# Minibinder variants against the lipoprotein Blc

Our target is the outer membrane lipoprotein Blc from Alphaproteobacteria.

Target sequence: MMNQPILSRLIVAALFVGAGSAQAAAPTAAPAPIKPVDVAKLYRGKWIEIARTPAKITDGCVAGGTEYVAKTGDRIDLIDSCHDQTPAGKLKSIGASGKIVDPGTNAKLHAVYRFLGFIPVTRDYWVLDHDDGYSWFISATADFTNFWIYTRDTHPDPALVKSLVAEGKALGYDVTKLEFPAQP

Starting minibinder sequence: SLNLTEEQKAQLEEFEMFMDFFQVPGPEGMLENFAELVKDDPEATALLEEMRKLIEKVMAAQQ

A model of the two together, with the target as the first chain:
Amino acid sequence: MMNQPILSRLIVAALFVGAGSAQAAAPTAAPAPIKPVDVAKLYRGKWIEIARTPAKITDGCVAGGTEYVAKTGDRIDLIDSCHDQTPAGKLKSIGASGKIVDPGTNAKLHAVYRFLGFIPVTRDYWVLDHDDGYSWFISATADFTNFWIYTRDTHPDPALVKSLVAEGKALGYDVTKLEFPAQP
Amino acid sequence: SLNLTEEQKAQLEEFEMFMDFFQVPGPEGMLENFAELVKDDPEATALLEEMRKLIEKVMAAQQ
Repeated sequence: MMNQPILSRLIVAALFVGAGSAQAAAPTAAPAPIKPVDVAKLYRGKWIEIARTPAKITDGCVAGGTEYVAKTGDRIDLIDSCHDQTPAGKLKSIGASGKIVDPGTNAKLHAVYRFLGFIPVTRDYWVLDHDDGYSWFISATADFTNFWIYTRDTHPDPALVKSLVAEGKALGYDVTKLEFPAQP
Repeated sequence: SLNLTEEQKAQLEEFEMFMDFFQVPGPEGMLENFAELVKDDPEATALLEEMRKLIEKVMAAQQ
């Protein structure tokens, strides 16, 4: 039983006013996803964060990734996590409720993180590419301020990683700022 | 000097994570946005005010 009456009343509207992205969605955004995503294959289980844009929350945090949990319909929960400073370090995590907002392509995930359980904070994640076997994908925020490489393997072939970095560059991302967190 | 409960430490840690994760303009700006969101809910406003006081107390102690 969860008694959180405050959360049920006021969660949605104001955080869309924020920050970063004006309502005039200019082409300076990430490239629109065109490769269809098989929901059951991509939005399930654990993905390892092989490369990322630096952020304060991930400073020194390593061996991280995202776990997706499919819900009913177009709903996907996600848990982002990493370990502080070393792969054996303290686990840090943050969870969100997600919704696929581009049915058919299924590459755009609107995620809602809830501060203290009642204040909604949102992010729009776009899957820019993936392999046919769903062993890797590359992702960005819609405003292209953040970019990630995810794999199922904690130690993917370095040639693959190099090719995915080159793909990010070809898509217009400044890949010189990418970090490659330590893995166990 | 500061005798924070475990719950208060967790709340502050979560606030800092959200600030960093979403790159908002600062704790005051974030708190003002939240206050506007909850302005018509007295219970939510009271909870947010307690959070604001906690953040201000911690920030004052760090100076």

Every structure and outcome here is a computed prediction, and none is confirmed by experiment.

1. We begin with two binder mutations, Asp20→Met in helix 1 and Met51→Phe in helix 3. Predicted affinity is far higher. The starting design cannot be placed reliably on the target, but now Met20 rests against target Ile57, and Phe51 against target Phe115 and Leu116. These greasy partners plausibly suit nonpolar side chains, though we cannot divide the credit. This candidate becomes the current lead.

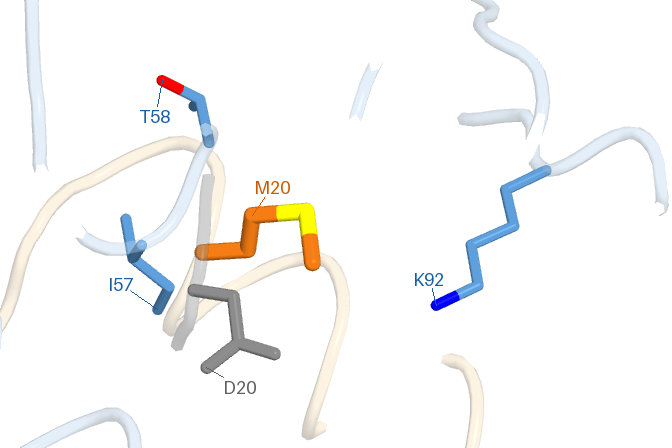
Asp20→Met near target Ile57, Thr58 and Lys92, with the old binder laid onto the new pose, the old side chain gray, the new one orange and target residues blue. Dashes in these pictures mark polar contacts in a single prediction; some don't hold up in repeat predictions, and the text doesn't count them.

2. Next come Phe21→Tyr in helix 1 and Phe51→Leu, which together are expected to hurt badly. Phe21 touches target Asp80, while tyrosine adds hydrogen bonds to target Asp80 and Tyr113 and reaches Ile94. The smaller Leu51 keeps target Phe115 but loses Leu116. That loss, or the cost of burying a hydroxyl, may outweigh the new bonds. We keep the current lead.

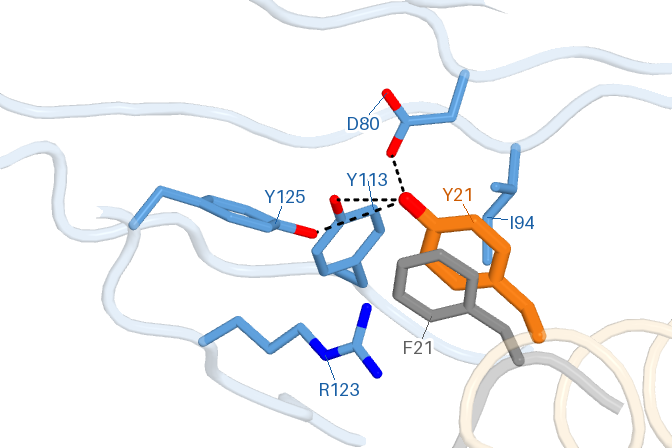
Phe21→Tyr among target Asp80, Ile94, Tyr113, Arg123 and Tyr125.

3. Now take Gln11→Ile alone, in helix 1. By the model, this candidate is far less likely to bind, so we leave it behind. Both side chains lie against target Leu116, and the contacts do not explain the drop. A hydrophobic neighbor is evidently no guarantee that a hydrophobic replacement will help.

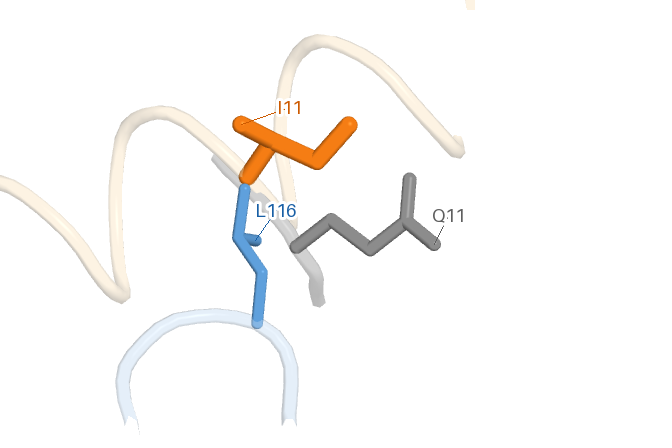
Gln11→Ile beside target Leu116.

4. This candidate combines Glu16→Pro in helix 1 with Ala44→Gly and Leu47→Val in helix 3. Predicted affinity is much lower. In the current lead, Glu16 forms a salt bridge with target Arg9, while Ala44 and Leu47 meet target Phe118. Afterward, the model finds no dependable placement. All three replacements favor helices less, especially proline, so the fold itself may suffer. None is kept.

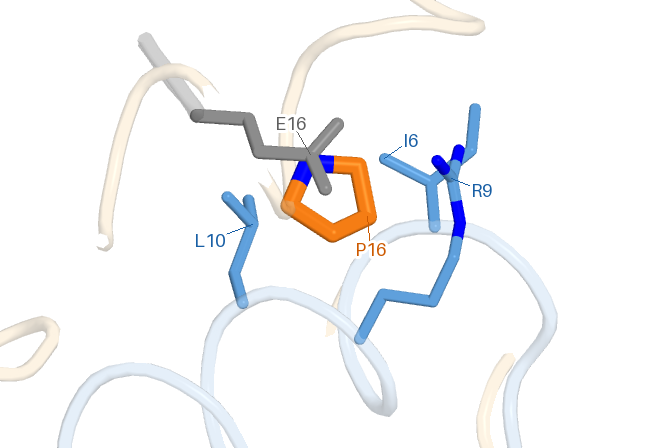
Glu16→Pro near target Ile6, Arg9 and Leu10, with the candidate laid onto the earlier design's pose.

5. What about Met19→Leu with Phe22→Tyr, both in helix 1? The pair is expected to hurt, and the current lead stands. Met19 contacts target Leu10 and Ile57, whereas leucine only grazes Leu10. Phe22 sits against target Tyr113, Val121 and Arg123, whereas tyrosine retains just Val121. Binder Glu14 and Phe21 also lose contacts. Even conservative mutations seem able to loosen this fit.

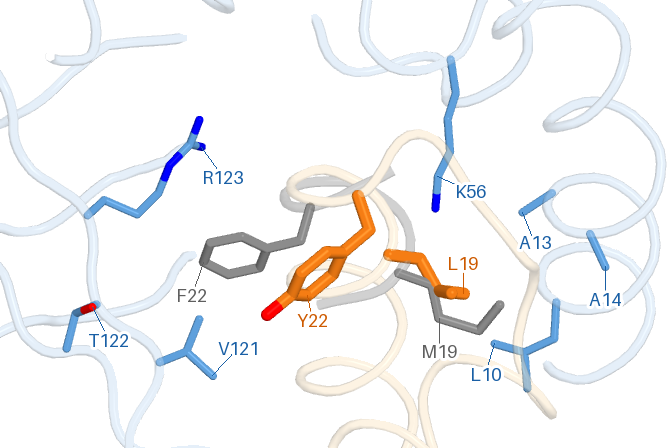
Phe22→Tyr and Met19→Leu, with target residues including Leu10, Val121 and Arg123.

6. Near the end of helix 3, we have Gln62→Asp, and predicted affinity is higher. The glutamine only brushes target Leu7, while the aspartate settles against Ile11 on the same target helix. A shorter side chain may sit better in this pose, although a nonpolar partner offers no obvious reason to prefer a charge. This is now the current lead.

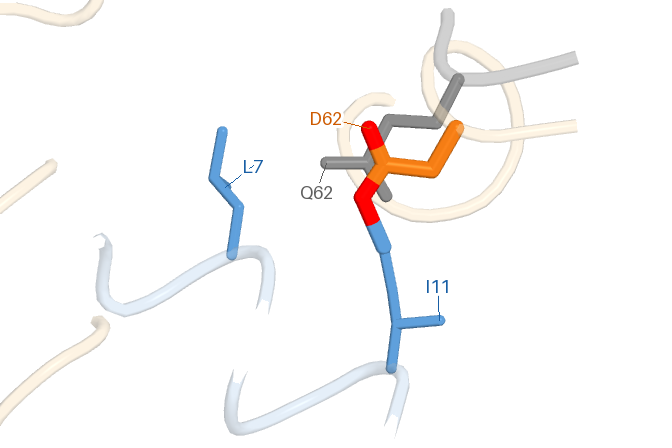
Gln62→Asp near target Leu7 and Ile11, with the old binder laid onto the new pose.

7. Val24→Leu, in the loop after helix 1, makes the binder less likely to bind, by the model. Either residue makes only glancing contact with target Ile57. Elsewhere, binder Gln23 loses its hydrogen bond to the backbone of target Thr53, and binder Glu14 and Leu37 part from target Leu116 and Ile119, respectively. The extra bulk may nudge the binder out of position. Valine stays.

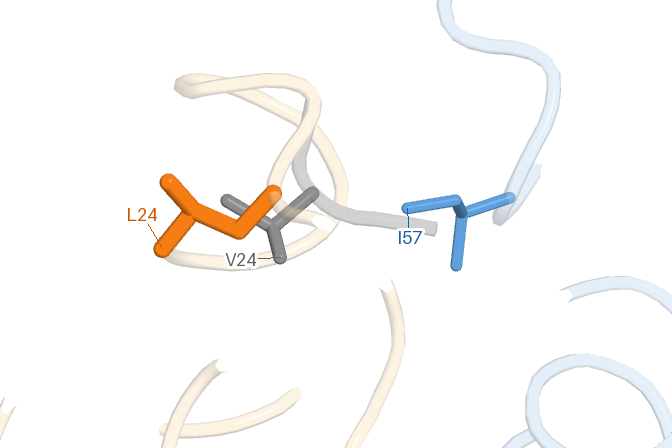
Val24→Leu next to target Ile57.

8. Here two side chains shrink, with Phe21→Val in helix 1 and Leu37→Ala in helix 2. This is expected to help. Position 21 trades target Asp80, Ser81 and Ile94 for Tyr113, keeping its backbone hydrogen bond to target Arg123. Position 37 moves from target Ile119 and Val121 to Pro120. Some contacts disappear elsewhere, but binder Phe22 gains target Thr122 and binder Leu48 gains target Ile119. Less bulk perhaps lets the helices reseat, and both mutations enter the current lead.

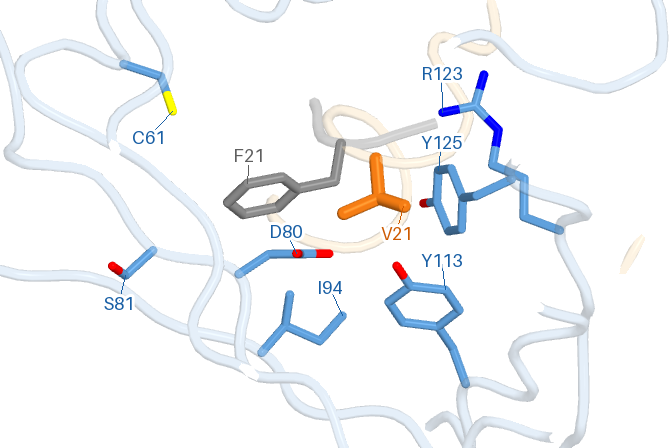
Phe21→Val, with target residues including Asp80, Ser81, Ile94, Tyr113 and Arg123.

9. Consider Asn33→Ile in helix 2, with Ala44→Lys and the reversal Asp62→Gln in helix 3. The model finds this candidate more likely to bind. Asn33 hardly reaches target Val121, but isoleucine nestles against it. Positions 44 and 62 keep their target partners, Phe118 and Ile11, and binder Phe51 regains target Leu116. The nonpolar match at 33 is a plausible cause, though it is never tested alone. We carry all three forward.

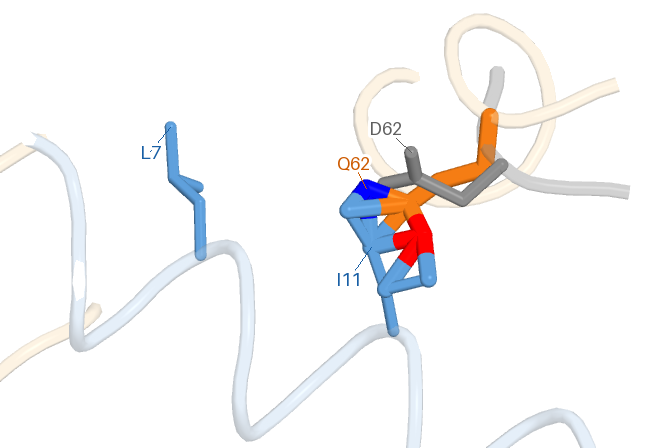
Asp62→Gln beside target Leu7 and Ile11.

10. With Phe18→Trp and Phe22→Ser in helix 1, plus Ala37→Val in helix 2, predicted affinity is far lower. In the current lead, the two phenylalanines cover the target's strands around Tyr113 and Val121, while Ala37 skims target Ile119 and Pro120. The candidate has no trustworthy bound arrangement. Enlarging one ring may crowd the site as removing the other leaves a hollow. We discard the set.

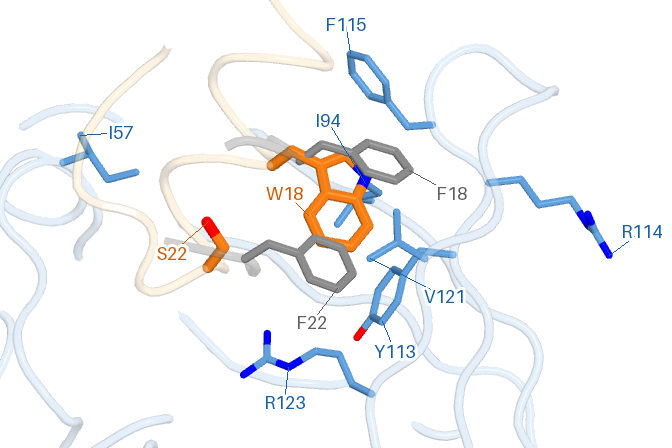
Phe18→Trp and Phe22→Ser, with target residues including Ile94, Tyr113, Phe115 and Val121.

11. Within helix 1, we now see Glu14→Val, Met19→Arg and Phe22→Tyr. They are expected to hurt greatly. Valine cannot make Glu14's hydrogen bond to the backbone of target Leu116. Arg19 finds no stable partner where methionine meets target Ile57, and Tyr22 again holds only target Val121. The binder shifts, and its Glu6 replaces Glu13 in a salt bridge with target Lys90. Any of these changes could contribute, and the current lead remains.

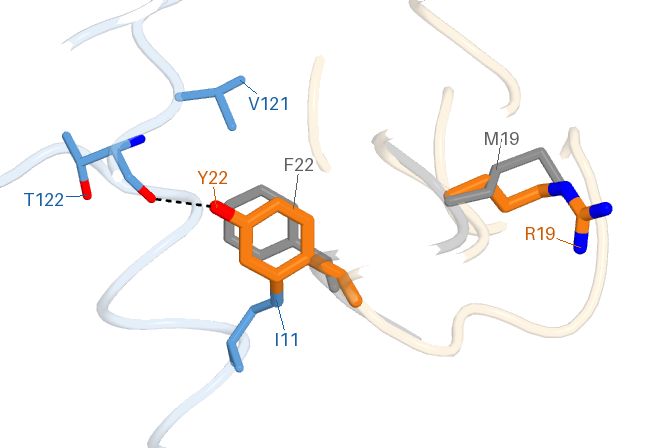
Phe22→Tyr and Met19→Arg with target Ile11, Val121 and Thr122, the old binder laid onto the new pose.

12. This candidate has Ser1→Arg at the binder's tip, Glu16→Asp in helix 1 and Met59→Ile in helix 3. Predicted affinity is about the same. Position 1 has no lasting target contact either way, and position 59 gives up only a faint touch on target Ala14. The shorter Asp16 loses the salt bridge to target Arg9, which suggests that this bridge is dispensable. We stay with the current lead.

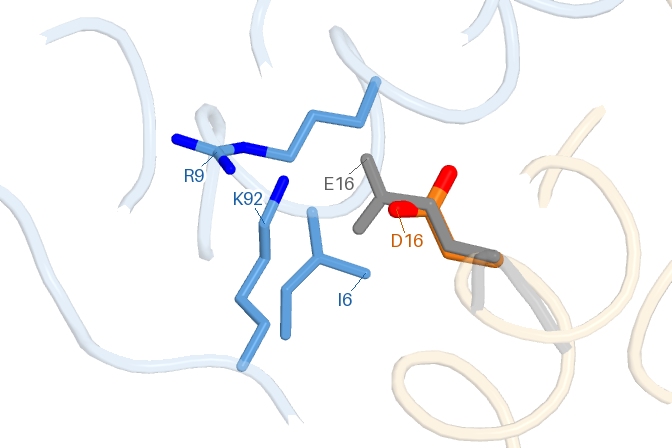
Glu16→Asp near target Ile6, Arg9 and Lys92.

13. Phe18→Lys, alone in helix 1, leaves the binder far less likely to bind, according to the model. The ring spans target Ile94, Tyr113, Arg114, Phe115 and Val121, while lysine keeps only Ile94 and Phe115. The binder moves, and its Glu14 and Phe15 come away from target Phe115. A flexible, charged chain is probably a poor substitute for a broad ring on this largely nonpolar patch. Phe18 stays.

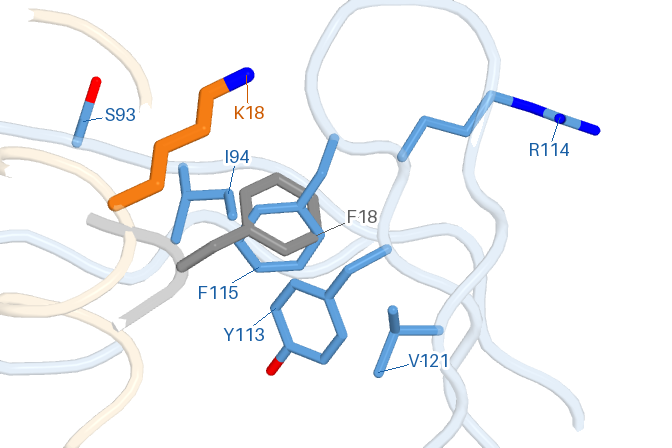
Phe18→Lys among target Ser93, Ile94, Tyr113, Arg114, Phe115 and Val121.

14. Over in helix 3, Lys44→Gln and Gln62→Glu are expected to make little difference. Position 44 still leans on target Phe118, and position 62 on target Ile11. These contacts may rely on the carbon portions of the side chains more than on their charges. Neither mutation is adopted.

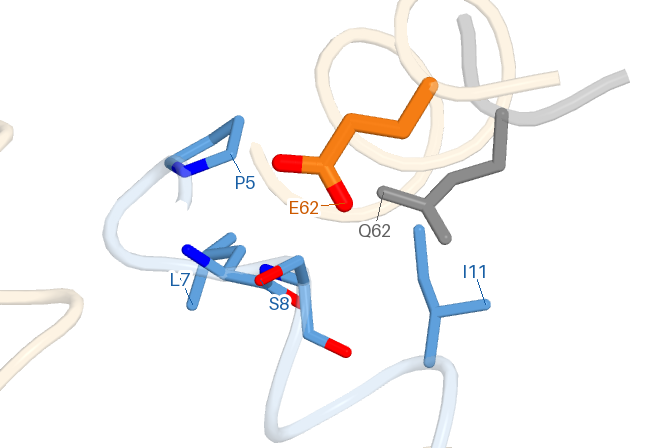
Gln62→Glu near target Pro5, Leu7, Ser8 and Ile11.

15. Pair Glu14→Val with Glu16→Tyr in helix 1, and predicted affinity is lower. Val14 still touches target Phe115 but lacks the hydrogen bond to the backbone of target Leu116. Tyr16 gives up target Arg9 without finding another steady partner, and binder Phe18 loses target Val121. Since candidate 12 tolerates losing the salt bridge, the hydrogen bond may matter more, though neither mutation is isolated. Both are dropped.

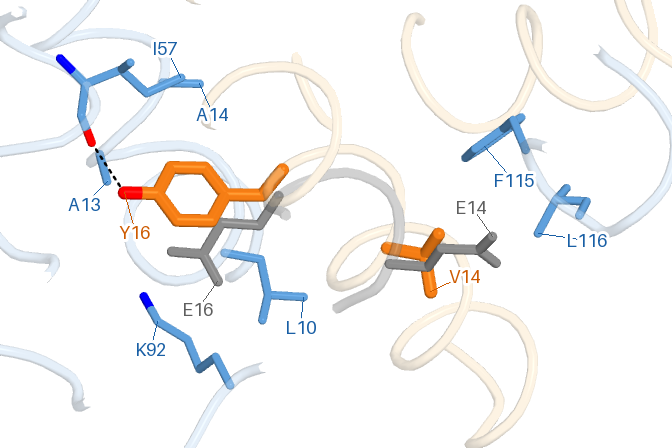
Glu14→Val and Glu16→Tyr, with target residues including Leu10, Phe115 and Leu116.

The best design overall is candidate 9, with far higher predicted affinity than the start and a confidently modelled interface. It carries Asp20→Met, Phe21→Val, Asn33→Ile, Leu37→Ala, Ala44→Lys and Met51→Phe.

Final sequence: SLNLTEEQKAQLEEFEMFMMVFQVPGPEGMLEIFAEAVKDDPEKTALLEEFRKLIEKVMAAQQ

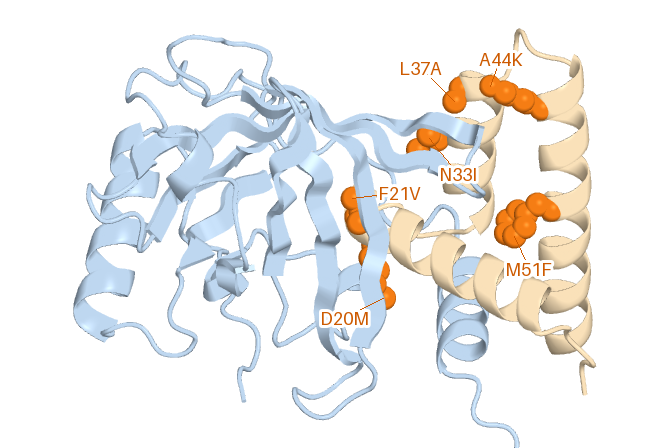
The whole final complex, with the target pale blue, the binder pale orange and side chains that differ from the start as orange spheres.

So what does this target want? The predictions favor a broad nonpolar face centered on binder helix 1. Phe18 and Phe22 lay aromatic rings across the target's strands around Tyr113 and Val121, with a compact valine beside them at binder position 21. Binder Met17 meets target Ile94, and Met19 and Met20 meet target Ile57. From the other helices, binder Ile33, Phe34, Val38, Leu47, Leu48 and Phe51 cover the target's hydrophobic stretch from Phe115 to Val121. Polar binder residues complete the fit: Gln11 and Glu14 at target Leu116, Glu13 at target Lys90, and Gln23 at target Asn146. Binder positions 44 and 62 appear more permissive.

The clearest things to avoid in the binder, each predicted to hurt on its own, are lysine at 18, isoleucine at 11 and leucine at 24. From combined mutations only, the predictions also disfavor tyrosine or serine at 22, leucine at 51, valine at 14, replacing Met19, and putting proline or glycine into the contacting helices.